# Side-chain swaps in a minibinder against a Delta 1-pyrroline-5-carboxylate dehydrogenase domain protein

The starting design is a 74-residue minibinder that lays its β-strands against a Delta 1-pyrroline-5-carboxylate dehydrogenase domain protein.

Target: MVHQVTRFSDAFSAWENWNLTDFDSKCECLLALKSLLENSMPGVAKVISYHLQQASTLLAHTHQLIGPTGETNELYTAGRGVALIIQEDNGIQAKQAVVAQLTAALVAGNSVVFCSDDKELSSALVAAYQQSSLPANLLQFASFDAYHQLIESDVRCVGYVGTPSVEATINRQLAKRTGAIVSLVSETDLLTLPVAHDPHLSLRFITERTRTINITAVGGNATLLELGVDTH

Starting binder: MIVKVKIQISTLIFEIDPETGELTLIGALPTIREEIEIDPEEVEKNLNPPIVIEEGGFLIVTEINLQIIDDDDN

Folding the sequences together gives this model.
């Protein structure tokens, strides 16, 4: 029996490496996943390709910040951590909504724990994932009810597909956590799927990060940093 | 019928390439975190989606997260 603590810990470790993978490599791996689903679930495969195409416009580029002493800083988007994606409804529209969120979360740089009792979708995803080049533990599968325990772990974003009543329960449970607010991305209009159709969906699963490249001397230039990089 | 909520506001600023339409993240505003009292109807209106504004070659993406604090804890 796999404990939810172990499932979260494995997903966290997978996230640490996945988040360091460059954008083009993430897309290549996820396009391969789309291809493995194309025959069994073509409507879901189309959702993957749509959100990967949108993400290439939104997430592929880095911005260089040039410091006064010649160091190069990159500002870039990164995943938030482990994403918890919860599926209540098992209809065809719900499957598309779930896969939109899975794709957006993964391409943004998160690992995913997927909580669902939809055996059709889960079996197809498991089979495709096992044949894929995606890193182990990047996409974890659990029952719907496992979300109650997993949401108490250090998940950094939550996706949901289902009824407004369960959405409200999840919102109140997240409010009881200490620390920064964990975002909730909810699809409750299963007729029109406004979240799944949102071309900016992957932006809901990112945070900003800065890294320093070509490090030059020295903490002694703090005054120049105050003058050059302070923003409001 | 006023509820207490946690609110978090995060803002990212992207530059839009005028030839390709591709985005480059160029900045973020400081994240705002508060507890406020609001009408429950306003909580439901603001759960989804983020506010996206395109202006002057930039895309400004503001995410507002509201979480209901249940003081009765029941």
């Amino acid at each position: 029996m796999v404990h939810q603590v172990t499932r979260f810990s494995d997903a966290f470790s997978a996230w640490e490496n996945w988040n360091l993978t460059d954008f083009d490599s993430k897309c290549e791996c996820l396009l391969a996943l789309k291809s493995l689903l194309e025959n069994s679930m073509p409507g879901v495969a189309k959702v993957i390709s749509y959100h990967l195409q949108q993400a290439s416009t939104l997430l592929a580029h880095t911005h260089q910040l040039i410091g006064p002493t010649g160091e190069t800083n990159e500002l870039y988007t990164a995943g938030r951590g482990v994403a918890l994606i919860i599926q209540e409804d098992n209809g065809i529209q719900a499957k598309q909504a779930v896969v939109a969120q899975l794709t957006a979360a993964l391409v943004a740089g998160n690992s995913v724990v997927f909580c669902s009792d939809d055996k059709e979708l889960s079996s197809a995803l498991v089979a495709a994932y096992q044949q894929s080049s995606l890193p182990a533990n990047l996409l974890q599968f659990a029952s719907f009810d496992a979300y109650h325990q997993l949401i108490e772990s250090d998940v950094r974003c939550v996706g949901y597909v289902g009824t407004p009543s369960v959405e409200a329960t999840i919102n109140r449970q997240l409010a009881k956590r200490t620390g920064a607010i964990v975002s909730l991305v909810s699809e409750t209009d299963l007729l029109t799927l406004p979240v799944a159709h949102d071309p900016h969906l992957s932006l809901r699963f990112i945070t900003e990060r800065t890294r320093t490249i070509n490090i030059t001397a020295v903490g002694g230039n703090a005054t120049l940093l105050e003058l050059g990089v302070d923003t409001h | 019928m006023i509820v207490k909520v946690k609110i978090q506001i995060s803002t990212l600023i992207f530059e839009i390439d005028p030839e390709t339409g591709e985005l480059t993240l160029i900045g973020a505003l400081p994240t705002i975190r508060e507890e406020i009292e609001i009408d429950p109807e306003e909580v439901e209106k603001n759960l989804n989606p983020p506010i996206v504004i395109e202006e002057g070659g930039f895309l400004i993406v503001t995410e507002i997260n509201l979480q209901i604090i249940d003081d009765d804890d029941n």

Binder strand 2 runs along target T57, L58, H61 and H63, with its L25 resting on target L75, Y76, T77 and E208. Strands 1 and 5 meet the target loop around I181, and strand 5 also reaches target R80 and the helix bearing N171. Strand 4 lies against target H200 and R204.

All structures and outcomes here come from computation, and none has been measured. Each mutant is compared with the incumbent, the best design so far.

## N48T

Binder N48, in a loop, only grazes target R204. With threonine, predicted binding is unchanged. T48 makes no lasting contact, so little seems to be at stake, and the starting design remains the incumbent.

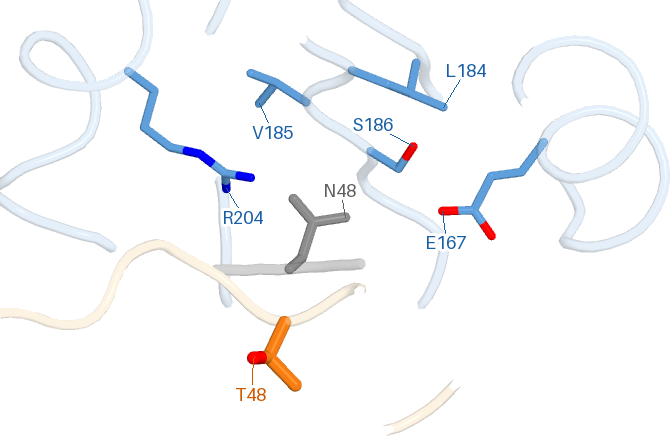
N48T near target E167, L184, V185, S186 and R204, with the old side chain gray, the new one orange and target residues blue. The close-ups each come from a single predicted structure, whose polar contacts are dashed; only those that persist from model to model count as bonds in the text.

## L47R

Binder loop residue L47 brushes target E167, N171 and R204. The calculation has no clear preference between leucine and arginine. R47 forms a salt bridge with target E167, but binder F14 and I68 lose their packing on target L203 and R172, which may cancel the gain.

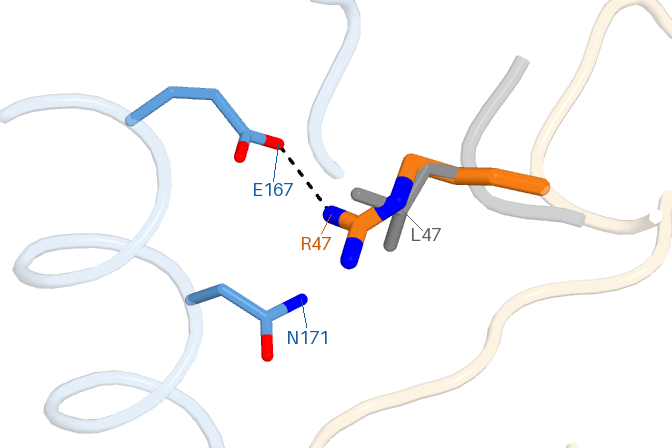
L47R with target E167 and N171.

## E63L

On strand 5, binder E63 forms a salt bridge with target R80. Computed binding goes down with leucine. L63 only skims target L203 and R204, and among other shifts binder Q8 loses its hydrogen bond to the target I181 backbone. Losing the charge pair probably costs more than new packing elsewhere returns.

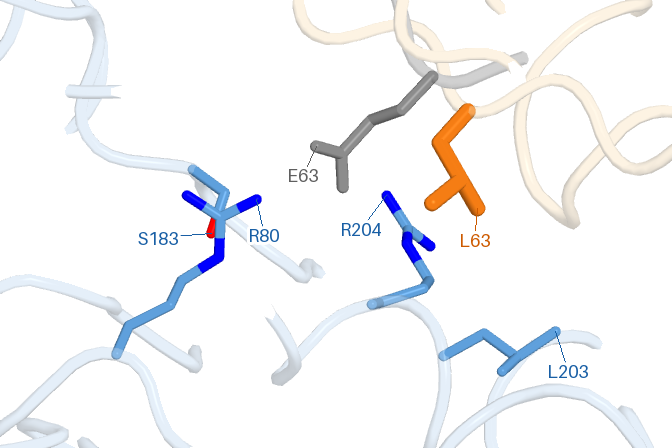
E63L among target R80, S183, L203 and R204.

## P30E

Binder P30 sits in a loop without a stable target contact. The glutamate mutant comes out behind in the prediction. E30 finds no partner either, while binder Q8 loses its hydrogen bond to target I181, and binder L66 and I68 lose theirs to target N171. Proline restricts the backbone, so it may help hold the strands in place.

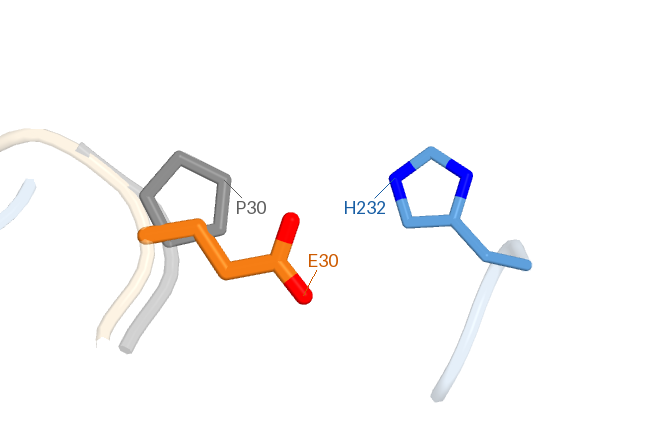
P30E with target H232.

## N65S

Binder N65, on strand 5, rests against target I181 and S183. Serine leaves predicted binding about the same. The shorter side chain hardly reaches either residue, while binder K6 gains packing on target A175, suggesting that the lost contact is minor or offset.

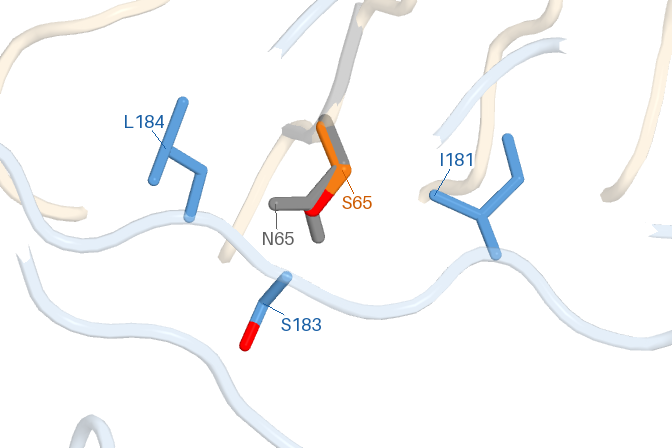
N65S beside target I181, S183 and L184.

## E63W

Binder E63, the partner of target R80, now becomes tryptophan. This swap is disfavored by the calculation. The ring lies against target L203 and R204, but the salt bridge disappears, as do hydrogen bonds from binder Q8 and L66 and the contact of binder L25 with target Y76. Together with E63L, this suggests that hydrophobic bulk cannot replace the charge.

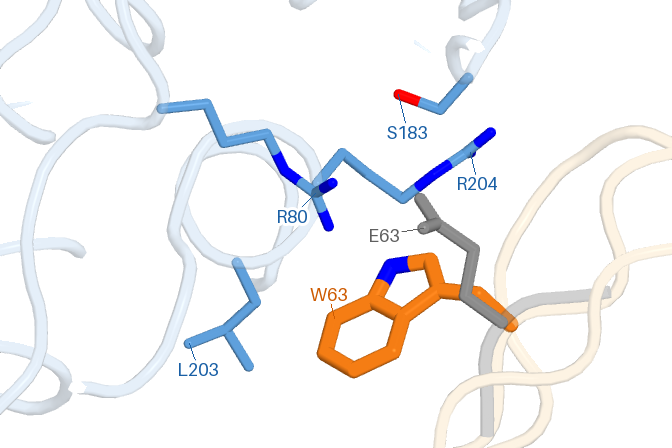
E63W among target R80, S183, L203 and R204.

## I68T

On strand 5, binder I68 leans on target R172 and hydrogen-bonds through its backbone to target N171. Computed binding holds level with threonine. T68 keeps both contacts and adds a hydrogen bond to N171, which may gain little because it replaces bonds to water.

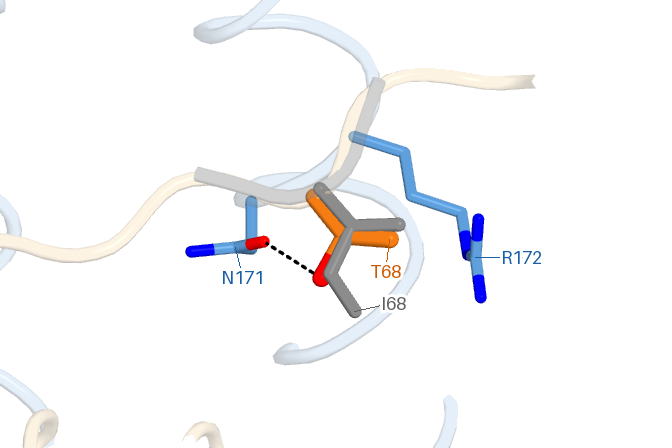
I68T with target N171 and R172.

## N48Y

Binder N48, in glancing contact with target R204, is swapped for tyrosine. The prediction shows no real change. Even this large ring only brushes R204, so, as with threonine, the position appears peripheral in this incumbent.

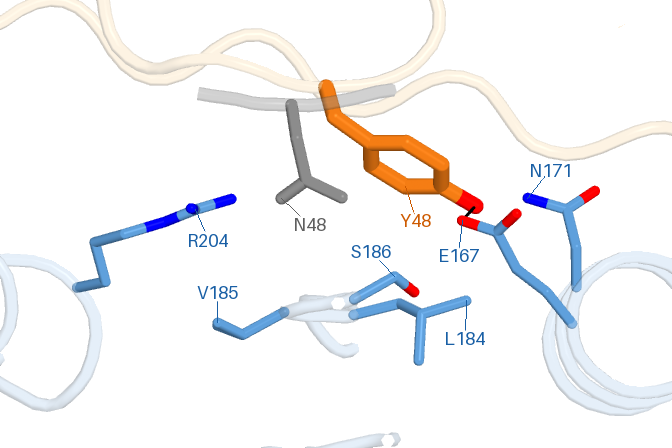
N48Y near target E167, N171, L184, V185, S186 and R204.

## E55V

Binder E55, on strand 4, has no consistent contact with the target. Predicted binding is unchanged by valine. Although valine generally suits strands, V55 also stays clear of the target, which likely explains the tie.

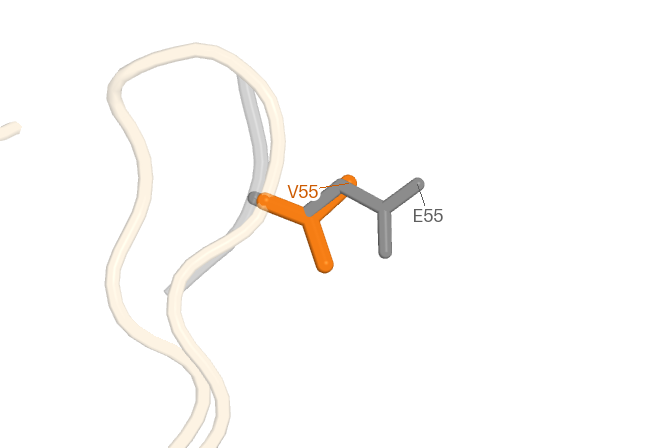
E55V, with no target residue close enough to draw.

## L66E

Binder L66, on strand 5, uses its backbone to hydrogen-bond to target N171. The glutamate mutant comes out even in the calculation. E66 keeps that bond, presumably because either residue supplies the same backbone atoms.

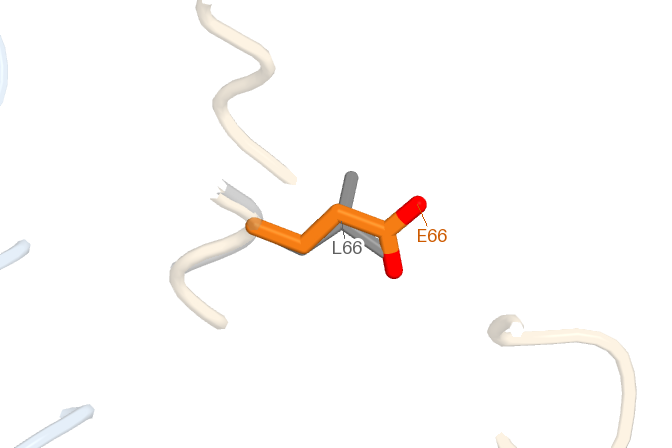
L66E, with no target residue within drawing range.

## L47F

Phenylalanine replaces binder L47, which lightly touches target E167, N171 and R204. Computed binding stays about where it was. F47 makes no settled contact, and binder E22 and N65 slip off target T57 and I181. Given the similar result with arginine, position 47 seems to contribute little.

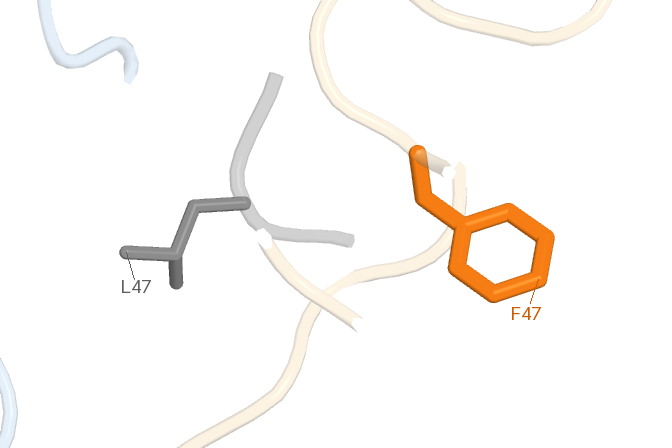
L47F, with the old binder laid onto the new pose and no target residue near enough to show.

## Q67T

Binder Q67, on strand 5, nestles against target L174, A175 and I181 and hydrogen-bonds to the backbone of target V182. Predicted binding is weaker with threonine. T67 touches target N171 and A175 but no longer reaches L174, I181 or V182. The site probably needs glutamine's length to bring a polar tip to the target backbone.

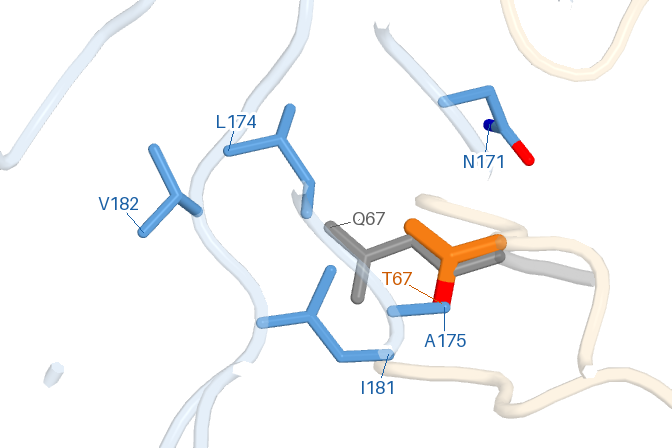
Q67T among target N171, L174, A175, I181 and V182.

## A28P

On strand 2, binder A28 sits against target E208. Proline reduces predicted binding. P28 keeps that contact and adds target T231, so the contacts do not explain the drop, though proline may strain the strand. The starting design is still the incumbent.

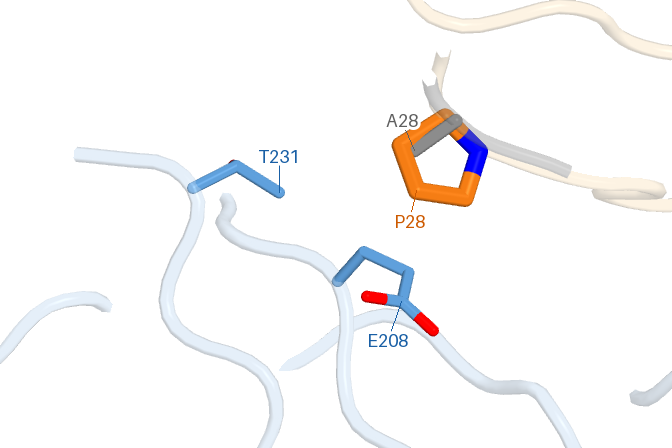
A28P with target E208 and T231.

## L23A

Binder L23, on strand 2, shares a backbone-to-backbone hydrogen bond with target T57 and presses on target L58. The alanine mutant comes out ahead in the prediction and becomes the incumbent.

A23 keeps both contacts. Binder F14 now meets target T77, and binder I51 meets target L203 and R204, while binder E22, P50 and V52 lose their packing on target T57, R204 and H200, respectively. The smaller side chain may let the binder settle into a better overall fit.

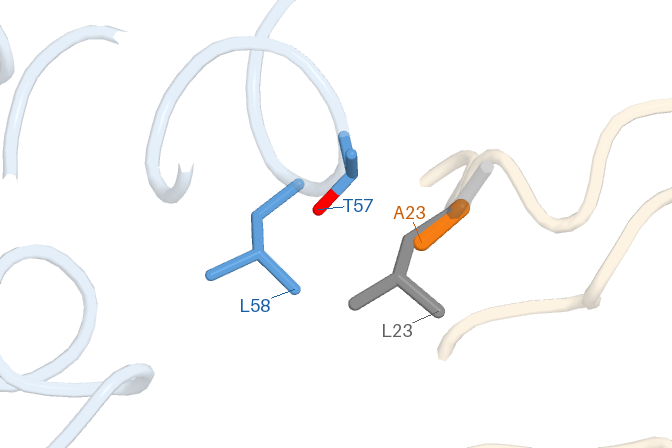
L23A beside target T57 and L58.

## P50L

In the L23A incumbent, binder P50 on strand 4 has no persistent target contact. Computed binding goes up with leucine, making L23A+P50L the incumbent.

L50 lies against target H200 and R204, and binder V52 regains H200. Binder N48 trades its contacts with target S186 for packing on target L184, and now bonds to R204 through its backbone instead of its side chain. Leucine probably helps by covering more of the target, and removing proline may also relax the strand.

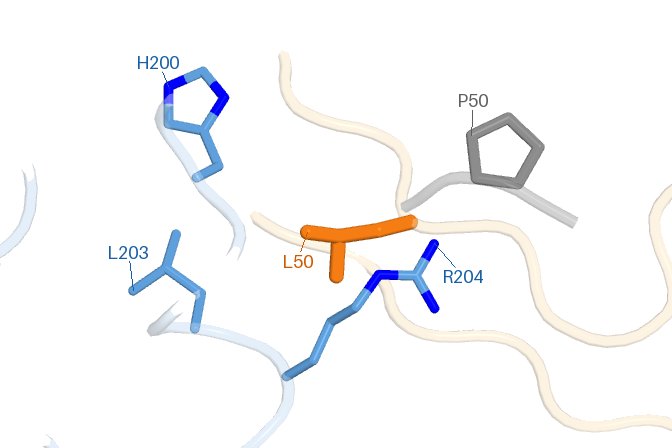
P50L with target H200, L203 and R204.

## G27L

Binder G27, on strand 2, makes only faint contact with target L75. With leucine, predicted binding is essentially unchanged, and the swap is not carried forward. L27 still only grazes L75, and binder L25 loses contact with target Y76, so the added bulk apparently finds nothing to fill.

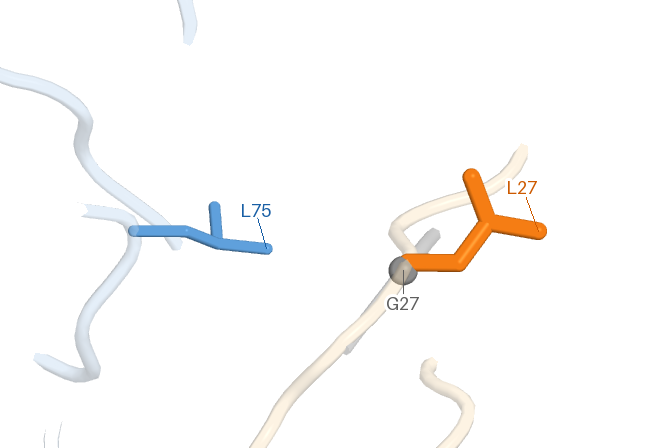
G27L beside target L75.

## The final design and what this target wants

The best design in the series is L23A+P50L, whose predicted binding is far stronger than that of the start and whose interface is modelled with confidence.

Final binder: MIVKVKIQISTLIFEIDPETGEATLIGALPTIREEIEIDPEEVEKNLNPLIVIEEGGFLIVTEINLQIIDDDDN

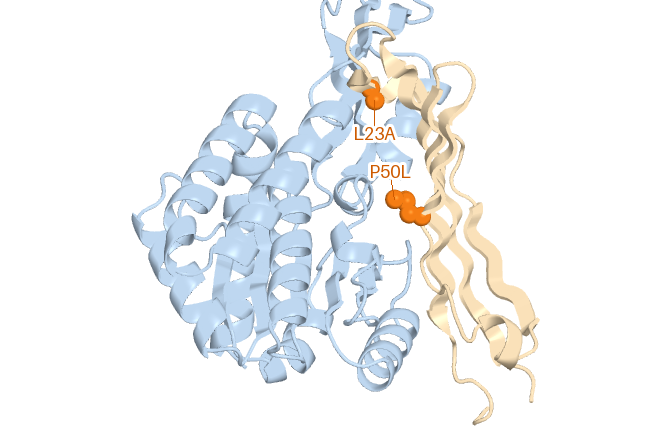
The whole final complex, with the target pale blue, the binder pale orange and the side chains changed by L23A+P50L as orange spheres.

The predictions favor a small side chain at binder position 23, with its backbone bonded to target T57, and a hydrophobic one such as leucine at 50, against target H200 and R204. They also favor an acidic residue at 63, facing target R80, and a long polar glutamine at 67, reaching the target V182 backbone.

In the modelled interface, binder K6 and Q8 hydrogen-bond to the target backbone, while binder L12, F14 and L25 supply hydrophobic packing, although none of these is varied here. Binder positions 27, 47, 48, 55, 65, 66 and 68 tolerate the swaps tried without benefit, but 48 is tested only before it engages the target closely.

The calculations argue against trading the binder's charge at 63 for hydrophobic bulk, shortening 67 to threonine, putting proline at 28, or replacing the loop proline at 30 with glutamate. They favor new packing on this target when the R80 salt bridge and the backbone hydrogen bonds stay intact, and even then an extra contact does not guarantee a gain.